# Review of a nanobody design series against a PRC-barrel domain protein

The target is a PRC-barrel domain-containing protein from Caulobacterales, and the sequence shown may be only one domain of it. The binder is a nanobody; both chains are numbered sequentially.

Target sequence: MTDDDIPILSAPPPEHWDESFAQGLVGKIMLVNLTFLDAEGELEGREAFYGVVITADAEEGILLDLLGPQDGDTTTLPPQTSNIVAAAPGLYPLTDGETVENPDFLSSWTIAGPEEPANDPE

Starting binder sequence: QVKLEESGGGSVQTGGSLRLTCAASGRTNSNWFMGWFRQAPGKEREFVSGIYGSGGYTGYADSVKGRFTISRDNAKNTVDLQMNSLKPEDTAIYYCAATNIVPLGYSESDMKYWGQGTQVTVSS

Co-folded model of the target and the binder:
């Protein structure tokens, strides 16, 4: 089985960078949801963290300065905007059972296990 | 800014074991992917194993599942790859790699830092 039926949430097409939308992210609070899948595509775990968007660049990605439990750390999201949406008001859960109130944006990312080559072994 | 140094490579007979260590200098934490890639003579460099996230989520290439185990020691800033039941096809230069980009599929193109590589040779 070489075809991945996992929804586009994990990896949008290369044309999914909206520069105008991306510029609006800078300075805002983004909640990041990670879904971990094993090699069979089954749910392995979830993590959630949040931070301030420092830069948003089509080549370098979206740099976050992390807050809350991960204050002082940074991470970079791939340069994709199609999986980022404005957050509705509310409390959003983090990995540790804590919450963040009223983030500006949500993003969802799926981390899948490595894929095998599409051919049979020789 | 981040430097990776591999150690533990060498020669072993089929069925043997080796333990590789990657030591990072510079700031890394659970928000960094750290892992191993390998390149056999005449082949493309391929993913072997990696570790990411506060939960220590691990990934393995199918060819090494059940034989290799990756682990991380955040206090020492190291990642180890325990390689058991080694086969001649495991012969390669093993590279440590790291990135602070969220790893969507353990892609080589997302890696920002690479070690110099350590040779592993498995003889029949």
């Amino acid at each position: 089985m070489t075809d991945d039926d996992i929804p586009i949430l994990s990896a949008p097409p290369p044309e999914h960078w909206d520069e105008s939308f991306a510029q609006g992210l800078v300075g805002k609070i983004m909640l990041v949801n990670l879904t971990f899948l094993d090699a069979e595509g089954e749910l392995e775990g979830r993590e959630a963290f949040y931070g301030v968007v420092i830069t948003a660049d089509a080549e370098e990605g979206i740099l976050l300065d992390l807050l809350g439990p991960q204050d002082g750390d940074t991470t970079t999201l791939p340069p994709q905007t199609s999986n980022i949406v404005a957050a509705a008001p509310g409390l959003y859960p983090l990995t540790d059972g804590e919450t963040v109130e009223n983030p500006d944006f949500l993003s969802s990312w799926t981390i899948a296990g490595p894929e095998e080559p599409a051919n049979d072994p020789e | 800014q981040v430097k990776l140094e591999e150690s533990g490579g060498g020669s072993v007979q089929t069925g043997g074991s080796l333990r590789l260590t990657c030591a990072a200098s510079g700031r890394t934490n659970s928000n960094w992917f750290m892992g191993w890639f390998r390149q056999a003579p005449g082949k493309e460099r391929e993913f072997v194993s990696g570790i990411y996230g506060s939960g220590g989520y691990t990934g393995y290439a199918d060819s090494v599942k059940g034989r290799f185990t990756i682990s991380r020691d955040n206090a020492k800033n190291t990642v180890d790859l325990q390689m058991n039941s080694l086969k001649p096809e495991d012969t390669a230069i093993y590279y440590c790699a790291a990135t602070n980009i969220v790893p969507l599929g353990y892609s080589e193109s997302d890696m920002k830092y690479w070690g110099q590589g350590t040779q592993v040779t498995v003889s029949s």

Every structure and every ranking below is computed rather than measured, and any of them could be wrong.

## The middle of CDR3, facing I111 and L77

Trial 1 makes the substitution P103→W in the starting design, which is the first current lead. P103 sits in the middle of CDR3 and does little more than brush the target's I111. Tryptophan is much larger and aromatic, so the question is whether the surface has room for it.

The variant ranks far worse, and the starting design stays the current lead. The prediction does not settle on a trustworthy pose, so there are no new contacts to read. A plausible reason is that the bulky ring does not fit where the compact proline did.

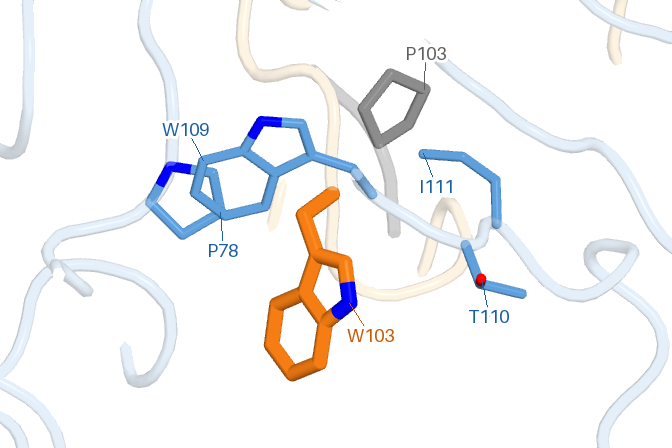
P103→W, with the old side chain gray, the new one orange and the target's P78, W109, T110 and I111 blue. In every panel, a dashed line is a polar contact in that particular model; only those that persist from model to model count as bonds in the text.

Trial 2 moves one residue back along CDR3, with the substitution V102→R. V102 does two jobs: its backbone pairs with the backbone of the target's T76, and its side chain rests against L77 and I111. Arginine could keep the backbone pairing, but it brings a long, positively charged side chain to a greasy spot.

This ranks worse, and the lead is unchanged. Again no reliable pose emerges. The likely problem is the charge, which has no obvious partner beside L77 and I111.

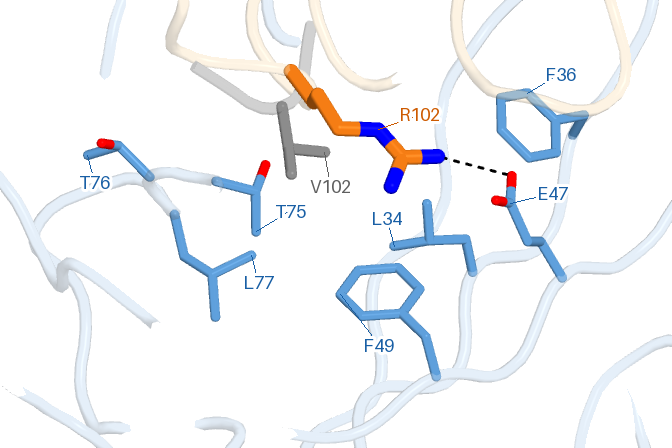
V102→R, shown with the target's L34, F36, E47, F49, T75, T76 and L77.

## The CDR2 loop near E47, with a return to P103

Trial 3 turns to CDR2 with the substitution G55→R. G55 has no side chain to offer; its contact is a hydrogen bond from its backbone to the target's E47. Arginine adds reach and a positive charge close to acidic target residues.

The variant ranks better and becomes the current lead, so R55 is kept. The backbone hydrogen bond to E47 survives, and the new side chain forms a salt bridge with the target's D96. Elsewhere, the binder's Y106 now also touches I111. Pairing opposite charges probably accounts for at least part of the gain.

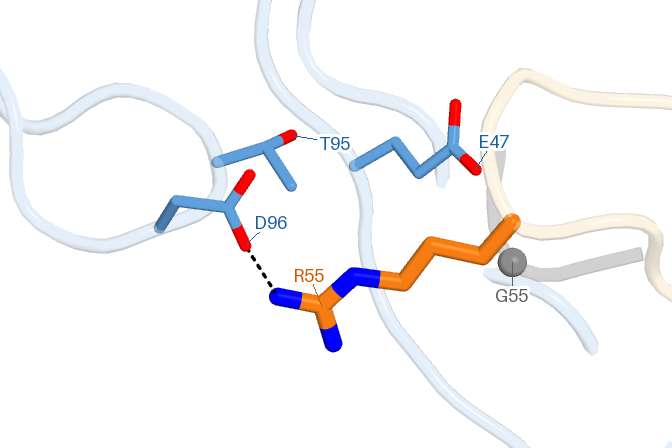
G55→R, shown with the target's E47, T95 and D96.

Trial 4 goes back to P103, this time with the substitution P103→G. The proline still only grazes I111. Glycine removes the side chain and makes the loop more flexible.

It ranks worse than the current lead, which stands. G103 grazes I111 much as proline did, but contacts disappear around it: the binder's Y52 lets go of L34 and I111, and I101 loses T76. Proline may matter here mainly by holding CDR3 in shape, since its own contact is so small.

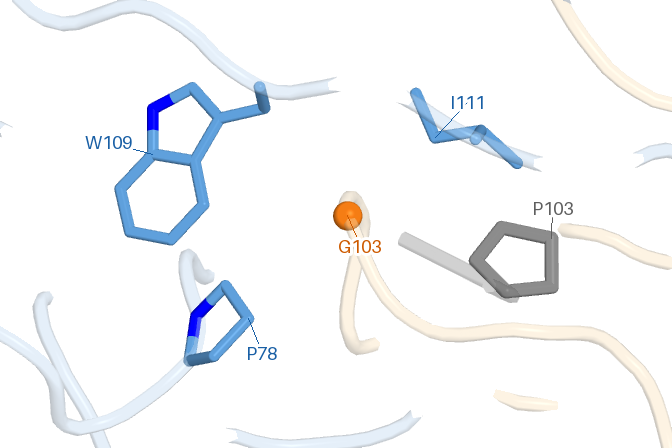
P103→G, with the old binder laid onto the new pose, beside the target's P78, W109 and I111.

Trial 5 makes the substitution R55→D, reversing the charge at the position changed in trial 3. In the current lead, R55 bonds to E47 through its backbone and forms the salt bridge with D96.

This ranks far worse, and R55 stays. No dependable pose is found, so the reason has to come from chemistry alone: an aspartate placed near E47 and D96 would be expected to meet repulsion where arginine found a partner.

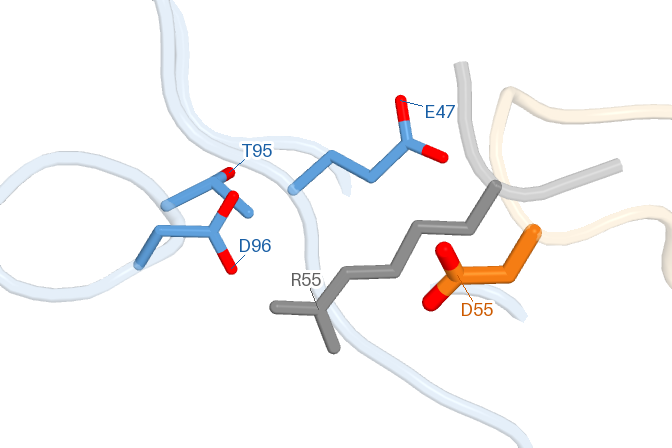
R55→D, shown with the target's E47, T95 and D96.

Trial 6 combines three substitutions: Y52→R, R55→G and V102→I. In the current lead, Y52 is an aromatic CDR2 residue lying against L34, F36 and I111. R55 holds D96 and E47 as described, and V102 pairs with the backbone of T76 while touching I111. The set therefore moves an arginine within CDR2, restores the original glycine at 55 and slightly enlarges a nonpolar CDR3 side chain.

Together they rank better, and all three are carried into the new current lead. R52 lies along L34 and forms a salt bridge with E47. G55 no longer has a lasting contact, so the D96 salt bridge is gone. I102 keeps the backbone pairing with T76 and reaches L34, though not I111. Y57 gains a hydrogen bond to E44, while S54 loses its hydrogen bonds to E47. The new charge pair at E47 may help, but the three changes were never separated, so none can be credited alone.

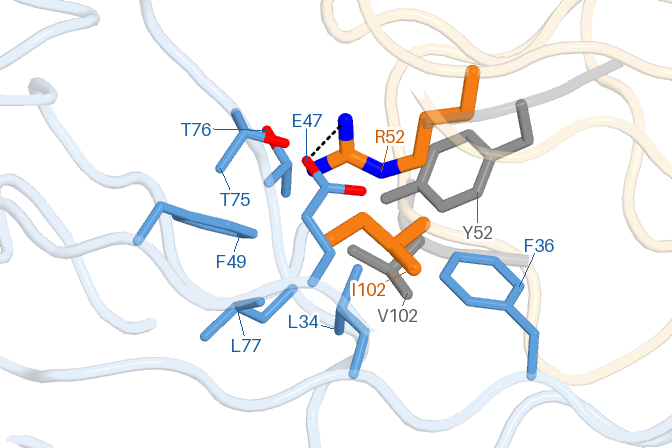
V102→I and Y52→R, shown with the target's L34, F36, E47, F49, T75, T76 and L77.

## CDR3 along T75 to P78 and beside W109

Trial 7 makes the substitution L104→T. L104 is a CDR3 residue whose side chain covers P78 and W109, while its backbone pairs with that of A112. Threonine is shorter and more polar.

The variant ranks worse and is not kept. T104 holds the backbone pairing with A112 but loses both P78 and W109. New hydrogen bonds from S54 to E47 and between the backbones of N100 and T76 do not rescue the ranking. The loss of nonpolar cover is the likeliest cause.

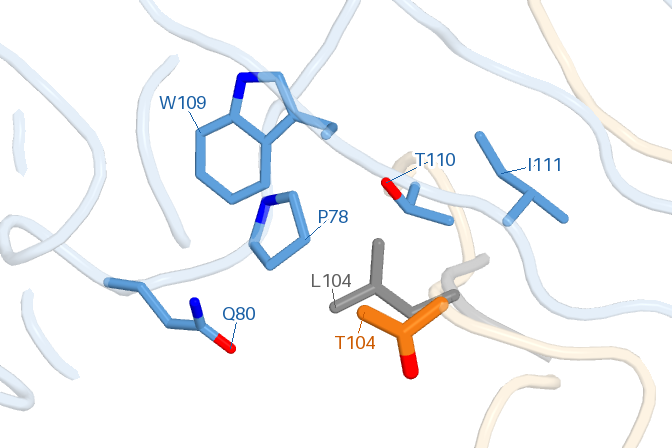
L104→T, shown with the target's P78, Q80, W109, T110 and I111.

Trial 8 makes the substitution N100→Y. N100, near the start of CDR3, lightly touches T75 and T76. Tyrosine offers a large aromatic surface that might reach further.

It ranks level with the current lead, and N100 is retained. Y100 does spread over T76, L77, P78 and P79, but the whole pose shifts. R52 exchanges its salt bridge with E47 for one with E44, and also meets F36 and the backbone of L37. Y57 loses its hydrogen bond to E44, and D62 moves away from the similarly charged E40. The added contact and the rearrangement may roughly cancel.

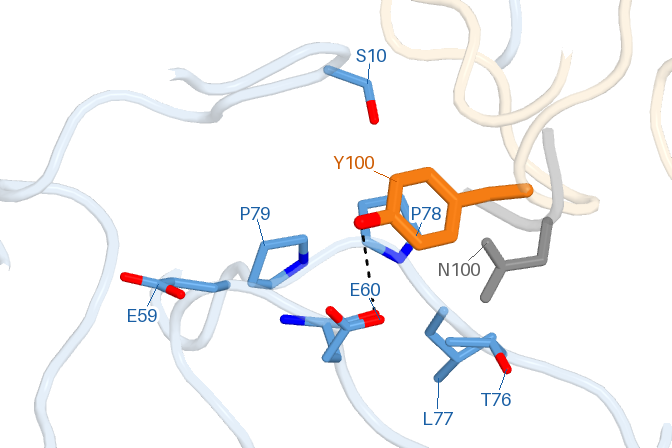
N100→Y, with the old binder laid onto the new pose, beside the target's S10, E59, E60, T76, L77, P78 and P79.

Trial 9 makes the substitution I101→N. I101 presses its nonpolar side chain against T76 and P78. Asparagine is smaller and polar.

This ranks worse, so I101 remains. N101 only skims T75 and T76, and P78 is left uncovered. L104 also loses W109, Y106 loses A112, and Y57 loses its hydrogen bond to E44. There are gains too: N29 bonds to D73, the backbone of N100 bonds to T75, and I102 touches L77. A polar side chain probably makes a poor substitute for isoleucine against P78.

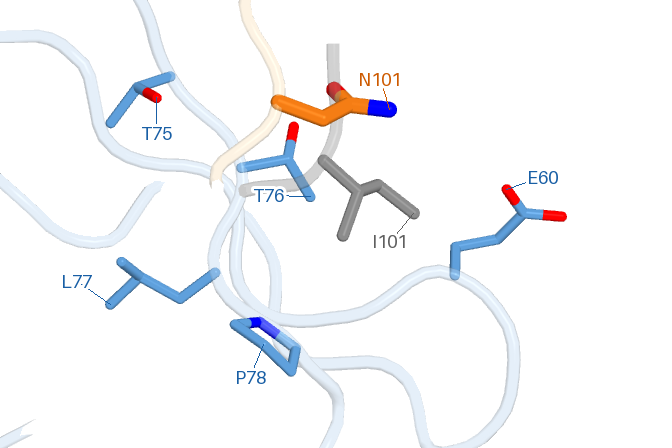
I101→N, shown with the target's E60, T75, T76, L77 and P78.

Trial 10 combines I101→L, L104→M and Y106→S. I101 and L104 have the roles just described, and Y106, further along CDR3, lies over I111, A112, G113 and P114. Two of these substitutions keep a nonpolar side chain; the third replaces a large aromatic with a small polar one.

The combination ranks far worse, and none of it is kept. L101 holds T76 but not P78. M104 holds P78 but loses W109 and the backbone pairing with A112. S106 reaches only P114. Reduced nonpolar contact across CDR3 is a reasonable explanation, but the trial cannot show which substitution does the most harm.

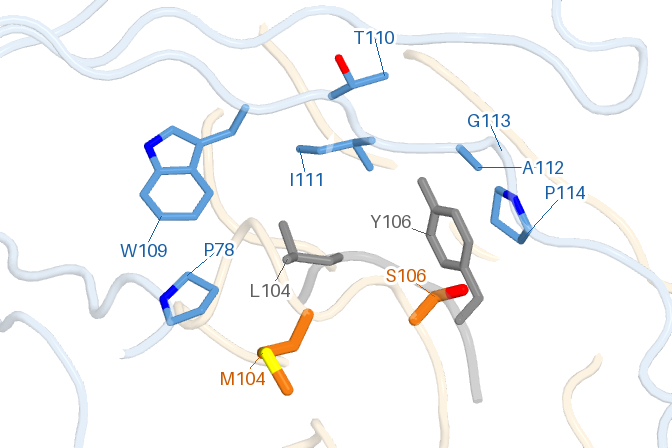
L104→M and Y106→S, shown with the target's P78, W109, T110, I111, A112, G113 and P114.

Trial 11 returns to position 100 with the substitution N100→T. The asparagine still makes only light contact with T75 and T76, and threonine is similar in size.

It ranks worse, and N100 stays. T100 touches the same two residues just as lightly, yet the pose shifts. R52 loses E47 and meets F36 and the backbone of L37, Y57 loses E44, N31 reaches F49, and D62 moves away from E40. The contacts do not explain the ranking well, because a similar shift with tyrosine cost nothing overall.

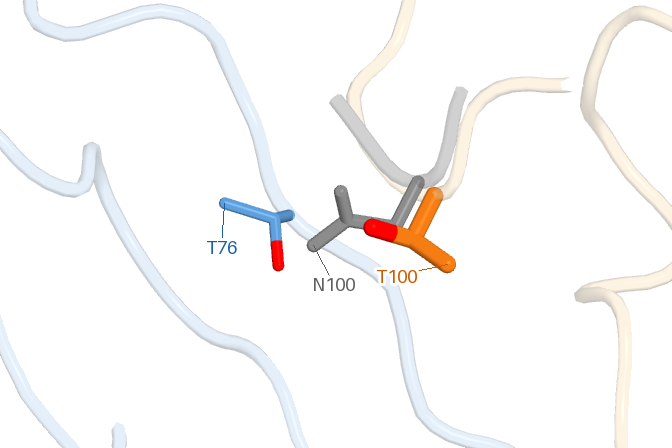
N100→T, shown with the target's T76.

## The end of CDR3 over G113 and P114

Trial 12 makes the substitution Y106→E. In the current lead, Y106 covers I111, A112, G113 and P114. Glutamate is smaller than tyrosine and negatively charged.

The variant ranks far worse and is dropped. E106 touches only P114, and the pose shifts: R52 loses its salt bridge with E47 while meeting F36, and Y57 loses its hydrogen bond to E44. S54 regains a backbone hydrogen bond to E47. A charged side chain is probably a poor match for this mostly nonpolar patch.

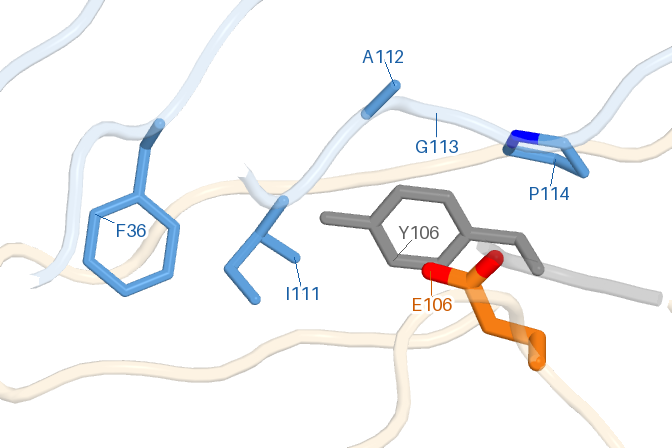
Y106→E, shown with the target's F36, I111, A112, G113 and P114.

Trial 13 tries Y106→M at the same place. Methionine gives up the aromatic ring and hydroxyl, but stays nonpolar and is flexible.

It ranks better and becomes the current lead, now carrying R52, I102 and M106. M106 itself touches only G113 and P114, fewer neighbours than tyrosine had. I102 now reaches I111, while L104 loses W109. An uncharged, flexible, nonpolar side chain seems to suit this patch, even without a longer list of contacts.

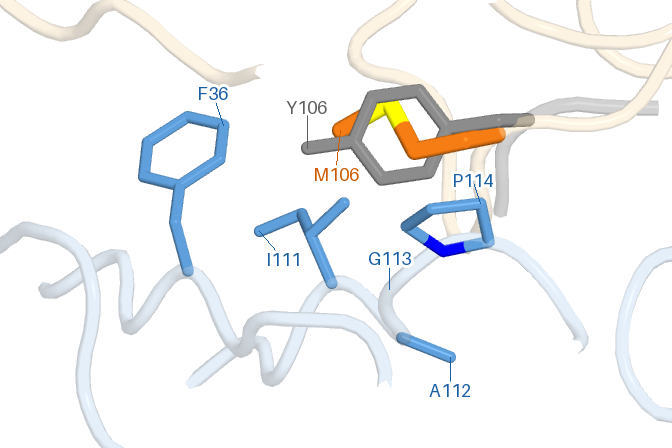
Y106→M, shown with the target's F36, I111, A112, G113 and P114.

Trial 14 makes the substitution M106→R. M106 rests on G113 and P114, and the acidic E44 is near enough for a long, positively charged side chain to reach.

This ranks far worse, and M106 stays. R106 does form a salt bridge with E44, along with hydrogen bonds to the backbones of L37 and A112, and it still touches G113. The backbones of N100 and T76 pair as well. These polar contacts evidently do not pay in the prediction; placing a charge on a largely nonpolar patch may cost more than they return.

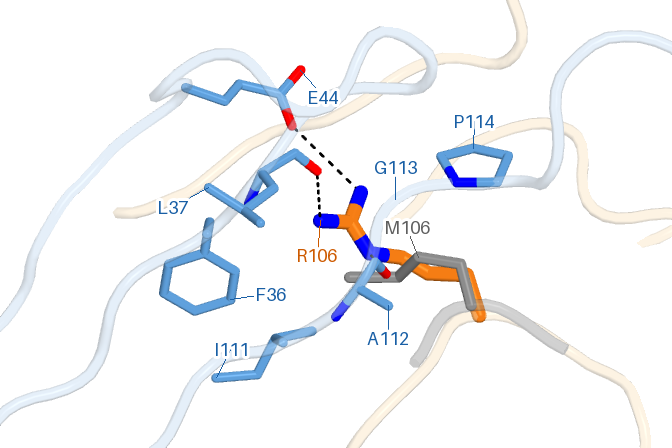
M106→R, shown with the target's F36, L37, E44, I111, A112, G113 and P114.

## The CDR2 edge, the end of CDR3 and CDR1

Trial 15 makes the substitution G59→Q, late in CDR2. G59 comes close to E44 but makes only slight contact. Glutamine could fill space and form hydrogen bonds.

It ranks worse, and G59 is kept. Q59 touches D38, E44 and P114 and bonds to E44, but the pose shifts. R52 trades E47 for E44 and bonds to the backbones of L37 and A112, while N31 loses its hydrogen bond to Q70. The local contacts alone would suggest a gain; perhaps the larger side chain disturbs a better overall fit.

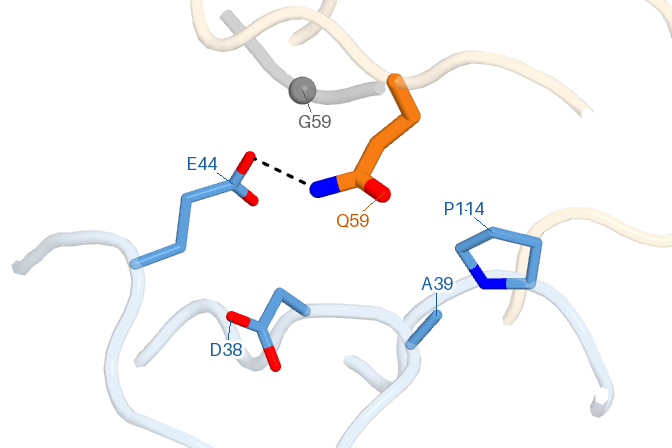
G59→Q, shown with the target's D38, A39, E44 and P114.

Trial 16 makes the substitution D110→S. D110 lies near the end of CDR3 and has no lasting contact with the target. Serine is smaller and removes the negative charge.

The two designs rank about the same, and D110 is retained. S110 has no lasting contact either, which fits a position that contributes little directly.

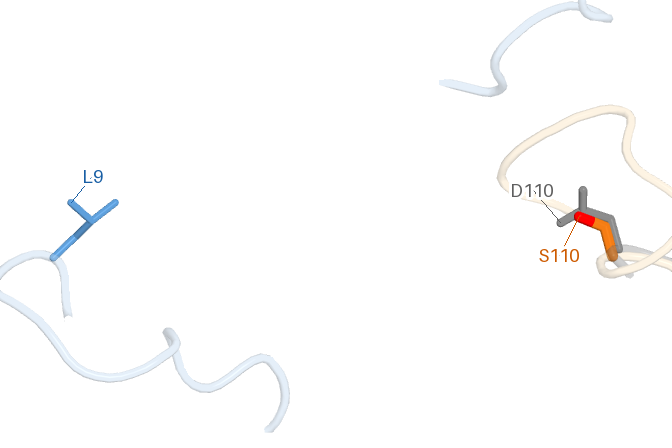
D110→S, shown with the target's L9.

Trial 17 combines N29→M, N100→D and I101→L. N29, in CDR1, sits against D73 and bonds to the backbone of T74. N100 lightly touches T75 and T76, and I101 covers T76 and P78.

The set ranks far worse, and all three are rejected. M29 keeps only a backbone hydrogen bond to D73. D100 gains hydrogen bonds to T74 and T76, contact with T75 and backbone pairing with T76. L101 loses P78. As the pose shifts, T28 and S30 move onto D73, but N31 loses Q70 and L104 loses both P78 and A112. Those losses may outweigh the new polar contacts, though the separate effects remain unknown.

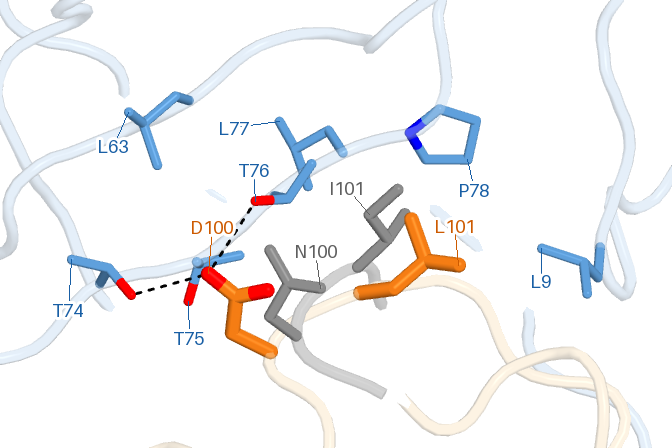
N100→D and I101→L, shown with the target's L9, L63, T74, T75, T76, L77 and P78.

## The resulting interface

The best design is the one from trial 13. It differs from the start by Y52→R, V102→I and Y106→M, and it ranks far better than the start in the predictions.

Final binder sequence: QVKLEESGGGSVQTGGSLRLTCAASGRTNSNWFMGWFRQAPGKEREFVSGIRGSGGYTGYADSVKGRFTISRDNAKNTVDLQMNSLKPEDTAIYYCAATNIIPLGMSESDMKYWGQGTQVTVSS

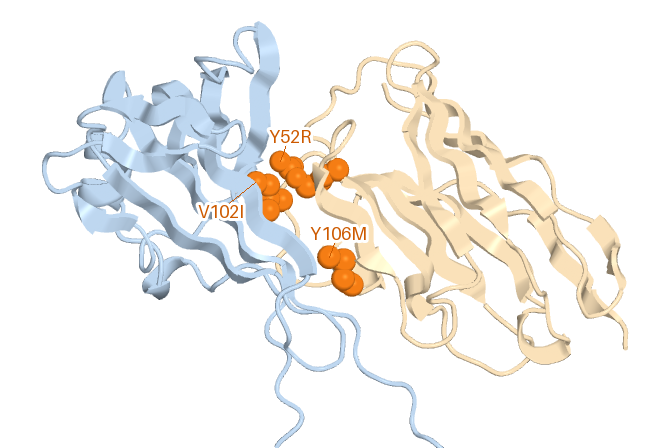
The whole final complex, with the target pale blue, the binder pale orange and the side chains that differ from the start as orange spheres.

## What this target wants from a binder

The predictions favor a CDR3 that lies along the target with nonpolar side chains. Position 101 favors isoleucine against T76 and P78: asparagine ranks worse, and leucine appears only in losing combinations. Position 102 wants a nonpolar side chain near L34 and I111, plus backbone pairing with T76; arginine ranks worse there, while isoleucine belongs to a successful set. Position 104 favors leucine over threonine, with P78 the contact to preserve, since the best design does without W109. Proline is favored at 103 over both glycine and tryptophan.

Position 106 gives the clearest lesson. Over G113 and P114, methionine outranks tyrosine, and either charge ranks far worse, even when arginine finds a partner in E44.

In CDR2, arginine at 52 can pair with E47, but its benefit was seen only alongside other changes. Position 55 accepts arginine or glycine in successful designs and should not be acidic. Glycine is favored over glutamine at 59. In CDR1, N29 and N31 supply polar contacts to D73, T74 and Q70 that are worth keeping, although neither was tested alone.

Above all, the predictions favor matching the character of each patch over collecting contacts. Place positive charge beside exposed acids, keep it off the nonpolar CDR3 surface, and be wary of substitutions that gain local contacts by shifting the whole pose.